# Substitutions in a nanobody designed against a DUF2384 protein

The target is a DUF2384 domain-containing protein from Alphaproteobacteria, possibly just one domain of it.

Target sequence: MLTKAINRIADLWSIKNSDLGAILGVSPASISQLRNGARELSPETKEFELAQYLARLFHSLDAMVGSDDRAAKSWLNTENRELQARPIDLLKTIRGLVACADYLDGYLGTN

Starting nanobody, numbered sequentially along the chain: QVQLQESGGGLVQPGGSLRLSCAASGTDSDILVMGWYRQAPGKERELVASILGTGLTHYAESVEGRFTISRDNVKNTLYLQMNSLKPEDTAMYYCRDRILGSWGQGTQVTVSS

Folding the sequences together gives this model.
């Protein structure tokens, strides 16, 4: 199920295989296999944990933008002055992923 | 695959209340995006409310303060409490796990004086 979810997220937000691979910490070959169905994410691996976190972040960003995929893609690919980077680049590290998640939770948690 | 069944819709007068339910089966993690969407005739579906596995909620501006989304993890059921209903809330309401992509049949809410 997580593999299907990650592929759906990549489709909805037009995340390039190179970026997805960097986010999950896996090789380009592994991403190609995940995208075509030849490989699934295995529980108890680091890439599985990162994929779970990406899915949770997707949920937060999707809620913030009201399921507007253009707005979500714009947010990911535009320099964010408070985060001092493009969010899509931050997702490629654990620290950046957590920073993006905290930022989005701040927006959602005001009520 | 997630199976979703909505219920609780109906005809109500302005100012009235309804509680929608969405029973989800086949769900295997708290990573699923759970939300209520609505579609009025001739319009695109729009997000009304969403809830994260952590309990954090989000509402469309048009319903904030009037609608409350909640989830019963034991029953695996999503709720939408709708108060102070207005004619513009008339729509088919759907629950959806947007990541897994399934839509249910929907439940009609009609607010008419």
């Amino acid at each position: 199920m997580l593999t299907k979810a990650i592929n759906r997220i990549a489709d909805l937000w037009s995340i390039k295989n190179s970026d997805l691979g960097a986010i999950l910490g896996v090789s380009p070959a592994s991403i190609s296999q995940l995208r075509n169905g030849a490989r699934e994410l295995s529980p108890e691996t680091k890439e599985f944990e990162l994929a779970q976190y990406l899915a949770r972040l997707f949920h937060s960003l999707d809620a913030m933008v009201g399921s507007d995929d253009r707005a979500a893609k714009s947010w990911l690919n535009t320099e964010n002055r408070e985060l001092q980077a493009r969010p899509i680049d931050l997702l490629k590290t654990i620290r950046g992923l957590v920073a993006c998640a905290d930022y989005l939770d701040g927006y959602l948690g005001t009520n | 695959q997630v199976q979703l069944q909505e219920s609780g819709g109906g005809l109500v007068q302005p100012g009235g209340s309804l509680r929608l339910s969405c029973a989800a089966s086949g769900t295997d993690s708290d990573i699923l995006v759970m939300g209520w969407y609505r579609q009025a005739p001739g319009k695109e579906r729009e997000l009304v409310a969403s809830i994260l596995g952590t309990g954090l909620t989000h509402y469309a501006e048009s319903v904030e303060g009037r609608f409350t989304i909640s989830r019963d993890n034991v029953k695996n059921t999503l709720y939408l409490q709708m108060n102070s209903l207005k004619p513009e809330d008339t729509a088919m309401y759907y629950c959806r796990d947007r990541i897994l992509g399934s839509w249910g049949q929907g439940t009609q809410v009609t607010v008419s004086s």

All structures and binding effects described here come from computation, not from measurement.

Trial 1. In our computational screen, L100F in CDR3 is predicted to strengthen binding greatly. The starting nanobody has no reliable placement on the target, so there are no old contacts to compare. F100 rests against the target's helical residues K4 and R8, probably because a flat ring suits the long stems of lysine and arginine. This design becomes the template, the running best on which new substitutions are made.

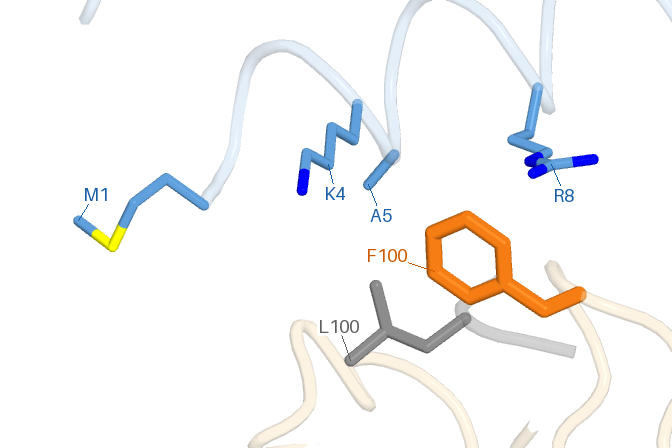
L100F near target M1, K4, A5 and R8, with the old side chain in gray, the new one in orange and target residues in blue. These views use one predicted model apiece and draw its polar contacts as dashes; the discussion ignores those that don't recur across predictions.

Trial 2. For the L32M/L52H/H58W variant, the modelled interface is much weaker, with no convincing binding mode. In the template, L32 in CDR1 only grazes the target. In CDR2, L52 lies against target R56 and H59, while H58 contacts target H59, S60, A63 and L108 and hydrogen-bonds to S60. A more polar residue at 52 or a bulkier one at 58 could disturb this patch, but their effects cannot be separated.

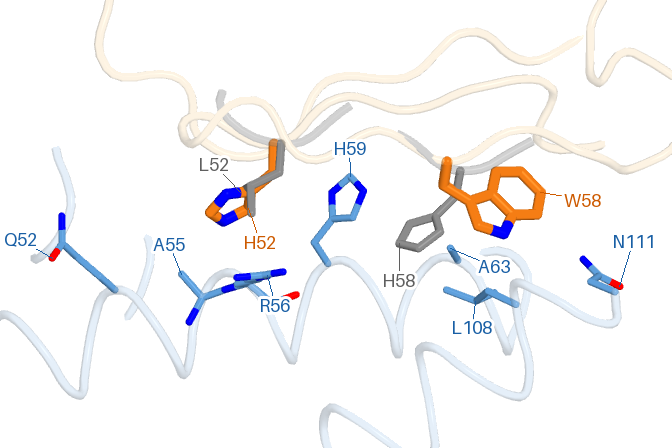
H58W and L52H among target residues including R56, H59, A63 and L108.

Trial 3. Swapping in L56Y, in CDR2, is expected to make the nanobody a weaker binder. The leucine sits against target H59, whereas the tyrosine leans on target R56 and hydrogen-bonds to it. The new bond apparently does not make up for the leucine's fit, and the template keeps L56.

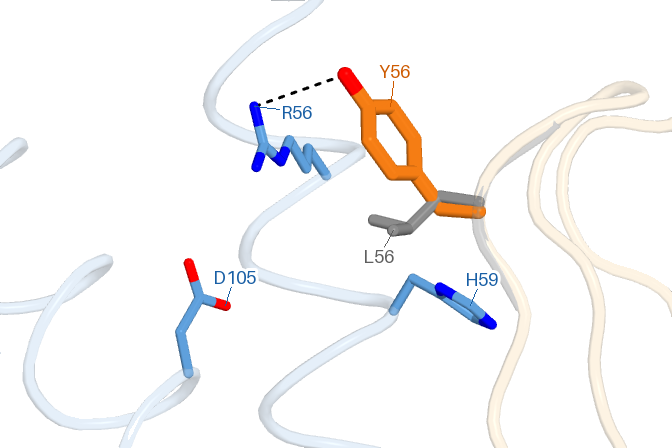
L56Y beside target R56, H59 and D105.

Trial 4. L56N/R98S/F100W is predicted to weaken binding sharply, and the complex can no longer be modelled with confidence. The template's R98, in CDR3, lies against target F58 and D62 and forms salt bridges with target D62 and D69. Serine has neither the reach nor the charge for that job. It is a plausible culprit, though the nanobody also gives up L56 and F100, both contact residues.

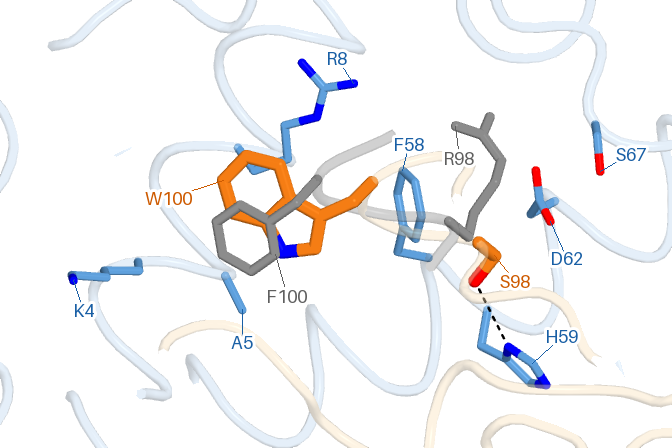
R98S and F100W with target residues including K4, R8, F58 and D62.

Trial 5. For the L52Y/R98P/F100Y variant, predicted binding is far worse, again without a dependable docking position. Proline removes the charge behind R98's salt bridges and restricts the CDR3 backbone. The tyrosines add bulk and hydroxyl groups where L52 meets target R56 and H59 and where F100 meets target K4 and R8. Any of these could contribute.

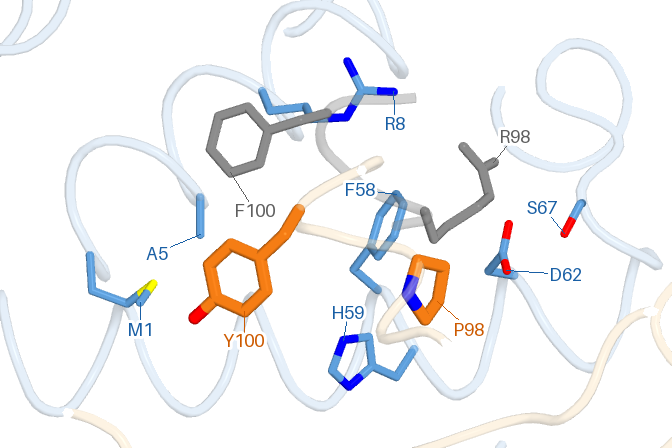
R98P and F100Y with target residues including R8, F58, H59 and D62.

Trial 6. Swapping in D30N/R98L/F100P gives a much weaker binder in the model, and one that docks differently. L98 lies against target M64, W75 and Y107, without the old salt bridges. P100 leaves target K4 and R8 for R81, making a backbone-to-backbone hydrogen bond, and position 30 in CDR1 moves from brushing target M1 to brushing R70, A71 and S74. The template's orientation may depend on the CDR3 side chains that were replaced.

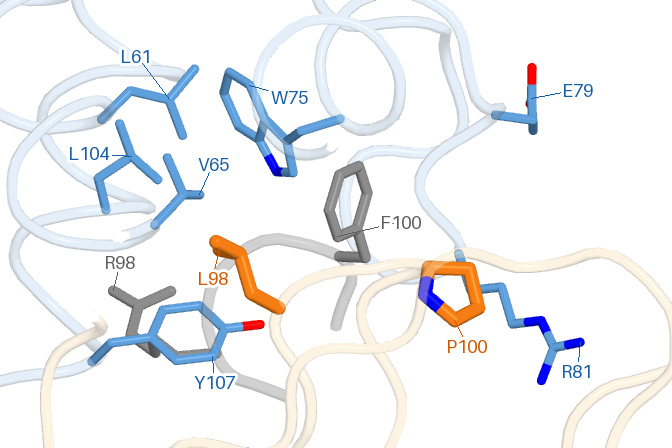
R98L and F100P, with the old binder laid onto the new pose, near target residues including W75, R81 and Y107.

Trial 7. D30N alone is predicted to weaken binding. D30 makes only glancing contact with target M1, and N30 has no consistent partner. Farther away, the nanobody's I51 loses a backbone hydrogen bond to target H59, and its H58 no longer nestles against target H59 and S60. Removing the charge may shift how the nanobody sits, though the contacts do not show how.

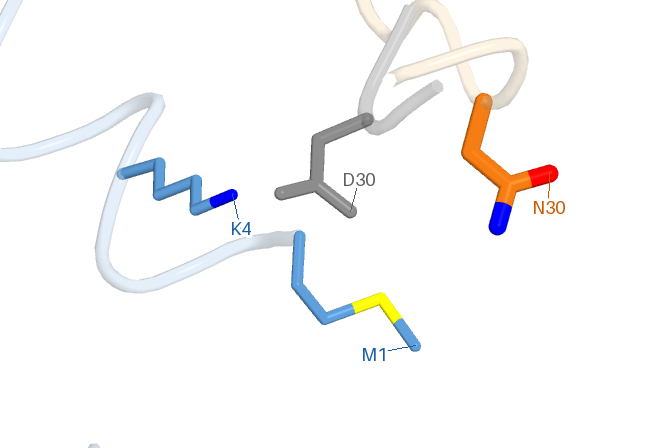
D30N near target M1 and K4.

Trial 8. For the L52N/H58L/F100Q variant, the computed interface is far poorer, and no trustworthy arrangement emerges. Polar amides replace the hydrophobic L52 and F100, while leucine cannot reproduce the hydrogen bond from the nanobody's H58 side chain to target S60. The chemistry seems mismatched at each site, but the individual costs are unknown.

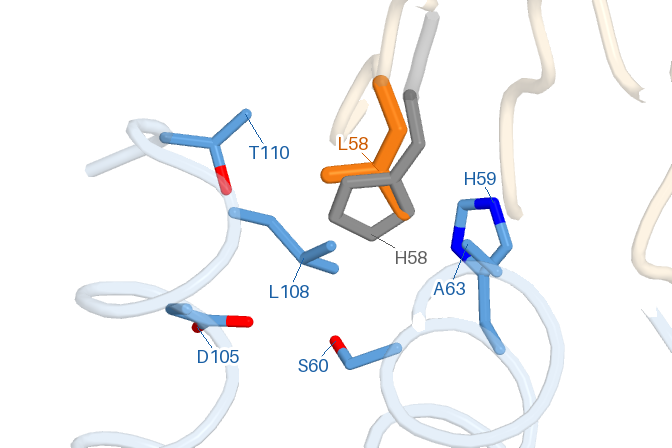
H58L among target residues including H59, S60, A63 and L108.

Trial 9. Swapping in T57A, in CDR2, should make a stronger binder, according to the model. Threonine and alanine both just skim target H59. The differences lie nearby: the nanobody's S50 gains a backbone hydrogen bond to target H59, while its H58 loses packing against target S60. A smaller, unbranched side chain may let CDR2 settle more favorably. T57A joins the template.

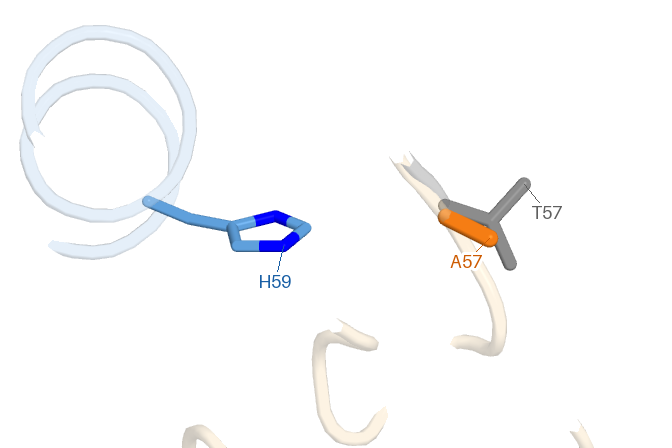
T57A next to target H59.

Trial 10. L56Y, now alongside A57, is predicted to weaken binding substantially. In this template L56 lies against target R56. The tyrosine gives that up for faint contacts with target H59, S60 and D105, and a new contact between the nanobody's R98 and target S67 does not compensate. The rigid ring seems to fit less well than branched leucine.

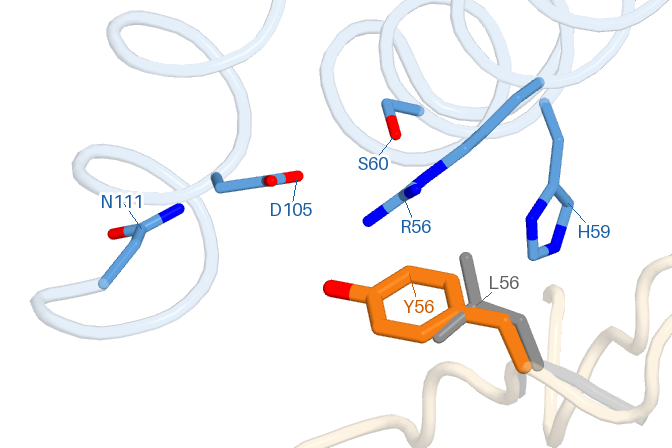
L56Y with target R56, H59, S60, D105 and N111.

Trial 11. For the L56A variant, modelled binding is also much worse. Alanine loses the contact with target R56 and scarcely reaches target H59, although the nanobody's R98 again picks up target S67. With both smaller and larger replacements faring poorly, this position appears to favor leucine's size and shape.

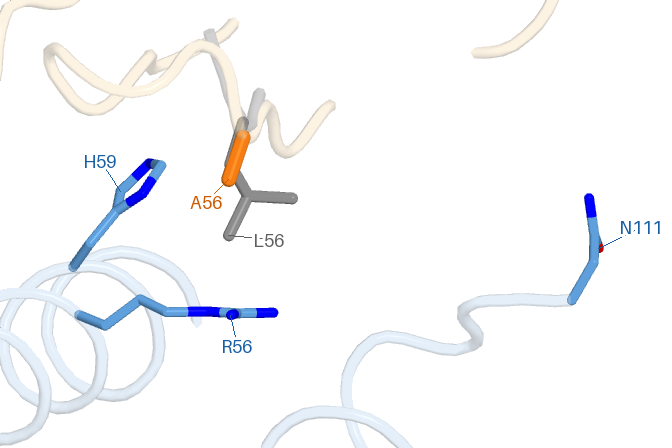
L56A near target R56, H59 and N111.

Trial 12. Swapping in V33T, in CDR1, is expected to leave a far weaker binder, with no settled position on the target. V33 sits against the rings of target F58 and H59. Threonine has nearly the same shape but trades a methyl for a hydroxyl, which suggests that this spot needs a nonpolar surface.

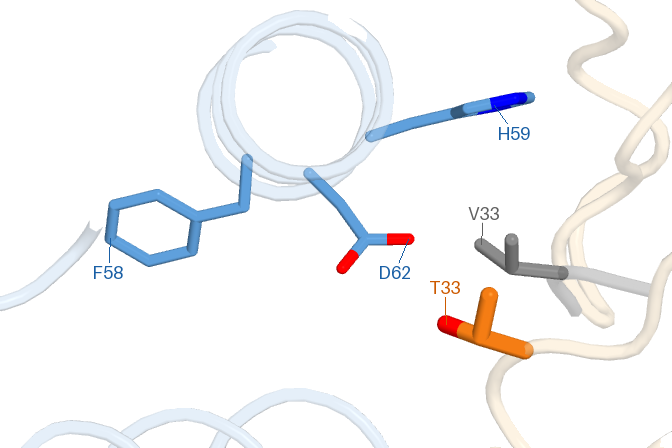
V33T beside target F58, H59 and D62.

Trial 13. V33I is predicted to strengthen binding. Isoleucine keeps the same partners, target F58 and H59, and retains valine's branching while adding one carbon. It probably fills the space against the rings more completely, in keeping with the preference suggested by threonine. I33 is carried forward.

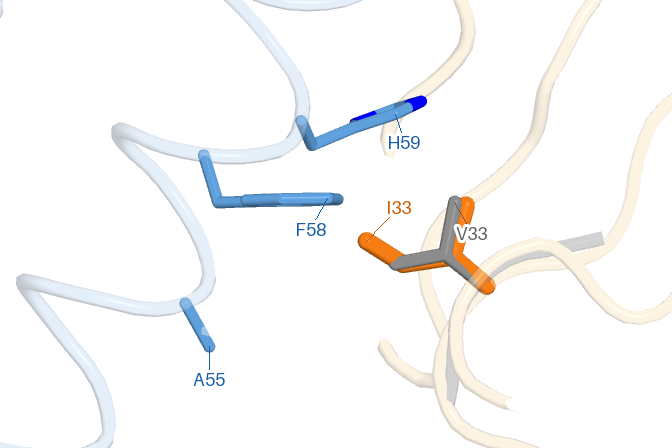
V33I beside target A55, F58 and H59.

Trial 14. For L56Y on the template containing I33, the predicted interface is weaker. Tyrosine again trades leucine's hold on target R56 for marginal contacts with target H59, S60 and D105. The nanobody's H58 regains its packing against target S60, but the preference for leucine persists across these backgrounds.

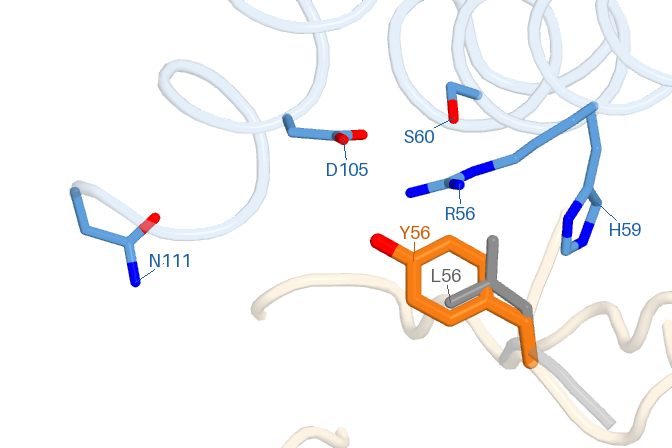
L56Y in the I33 background, with target R56, H59, S60, D105 and N111.

Trial 15. Swapping in A57S is expected to give about an equally good binder. Serine, like alanine, only brushes target H59. Since a hydroxyl is tolerated here, threonine's earlier disadvantage more likely reflects its bulk or branching than its polarity. The template keeps A57.

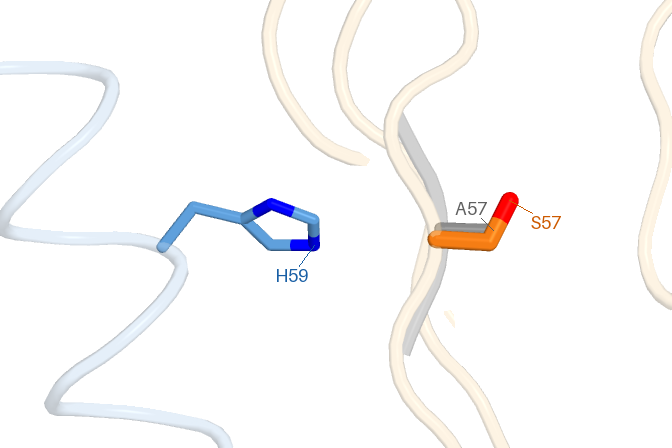
A57S next to target H59.

Trial 16. R96I, in CDR3, is predicted to weaken binding severely. R96 has only a light contact with target S67, and isoleucine has no stable contact at all. So small a change in contacts does not explain the loss. The arginine may support the shape of CDR3 or contribute through its charge.

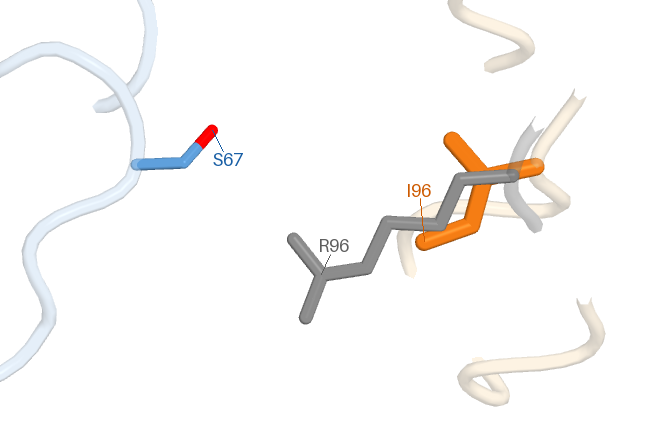
R96I near target S67.

Trial 17. For the I51Q variant, modelled binding is about the same. Both residues at this CDR2 position sit at the fringe of target H59, so the interface seems to depend little on the side chain. The template retains I51.

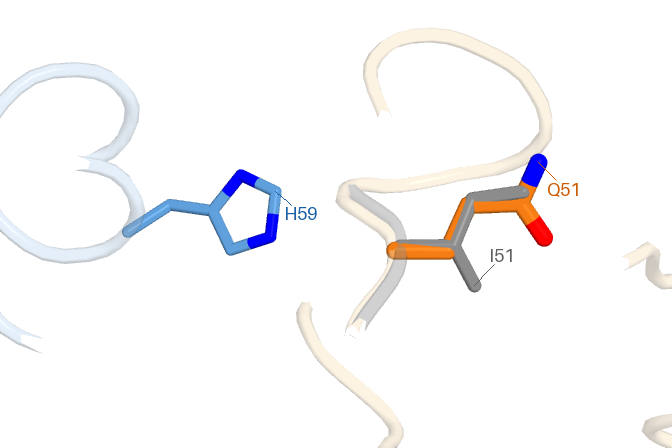
I51Q near target H59.

Trial 18. Swapping in D30N/G53R/T54D is predicted to make a stronger binder, and this becomes the template. N30 loses the aspartate's light contact with target M1, while R53 in CDR2 now grazes that residue, where glycine had no steady partner. Position 54 makes no lasting contact before or after. These contacts do not explain the gain. D30N was unfavorable alone on an earlier template, so altered charge or loop shape may matter in combination, but no single substitution can take the credit.

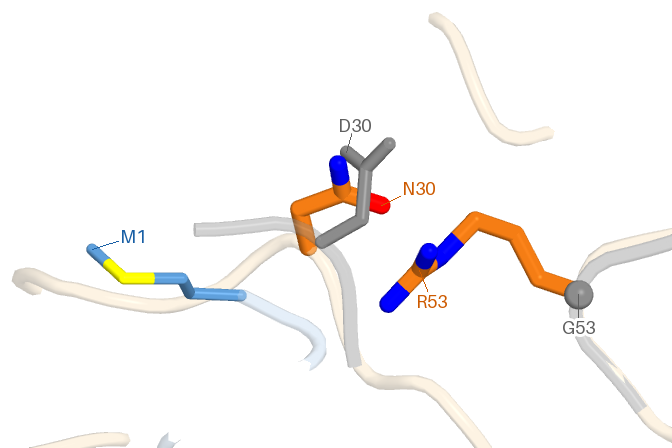
D30N and G53R near target M1.

The best design overall carries D30N/V33I/G53R/T54D/T57A/L100F. It is predicted to bind far better than the starting nanobody, with a confidently modelled interface.

Final sequence: QVQLQESGGGLVQPGGSLRLSCAASGTDSNILIMGWYRQAPGKERELVASILRDGLAHYAESVEGRFTISRDNVKNTLYLQMNSLKPEDTAMYYCRDRIFGSWGQGTQVTVSS

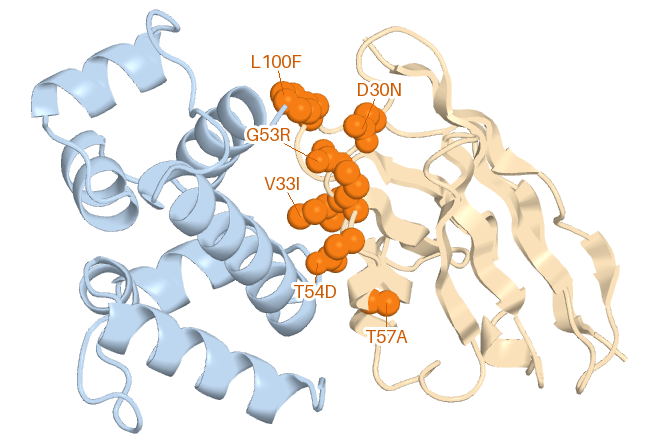
The whole final complex, with the target in pale blue, the nanobody in pale orange and side chains that differ from the start as orange spheres.

The predictions favor a binder that covers the helical surface around target F58 and H59 with well-fitted nonpolar side chains. Nanobody position 33 does best with isoleucine against those rings, with leucines at 52 and 56 against target R56. Polar contacts complete the patch: the nanobody's S50 hydrogen-bonds to target H59, and its H58 hydrogen-bonds to target S60 while lying against H59, A63 and L108. From the framework, Y37 hydrogen-bonds to the target's loop residue S67, and L47 rests on target G66.

In CDR3, the models favor phenylalanine at 100 against target K4 and R8. Beside it, I99 contacts target A5, R8, I9 and F58 and makes a backbone hydrogen bond to R8, while R98 supplies a long, positive side chain for target D62 and D69. The case for keeping L52, H58 and R98 rests on their contacts and on combined substitutions, and S50, Y37, L47 and I99 were never varied.

The predictions also favor a small, unbranched residue at nanobody position 57, and they tolerate glutamine at 51. They argue against polar threonine at 33, tyrosine or alanine at 56, isoleucine in place of R96, and introducing D30N on its own.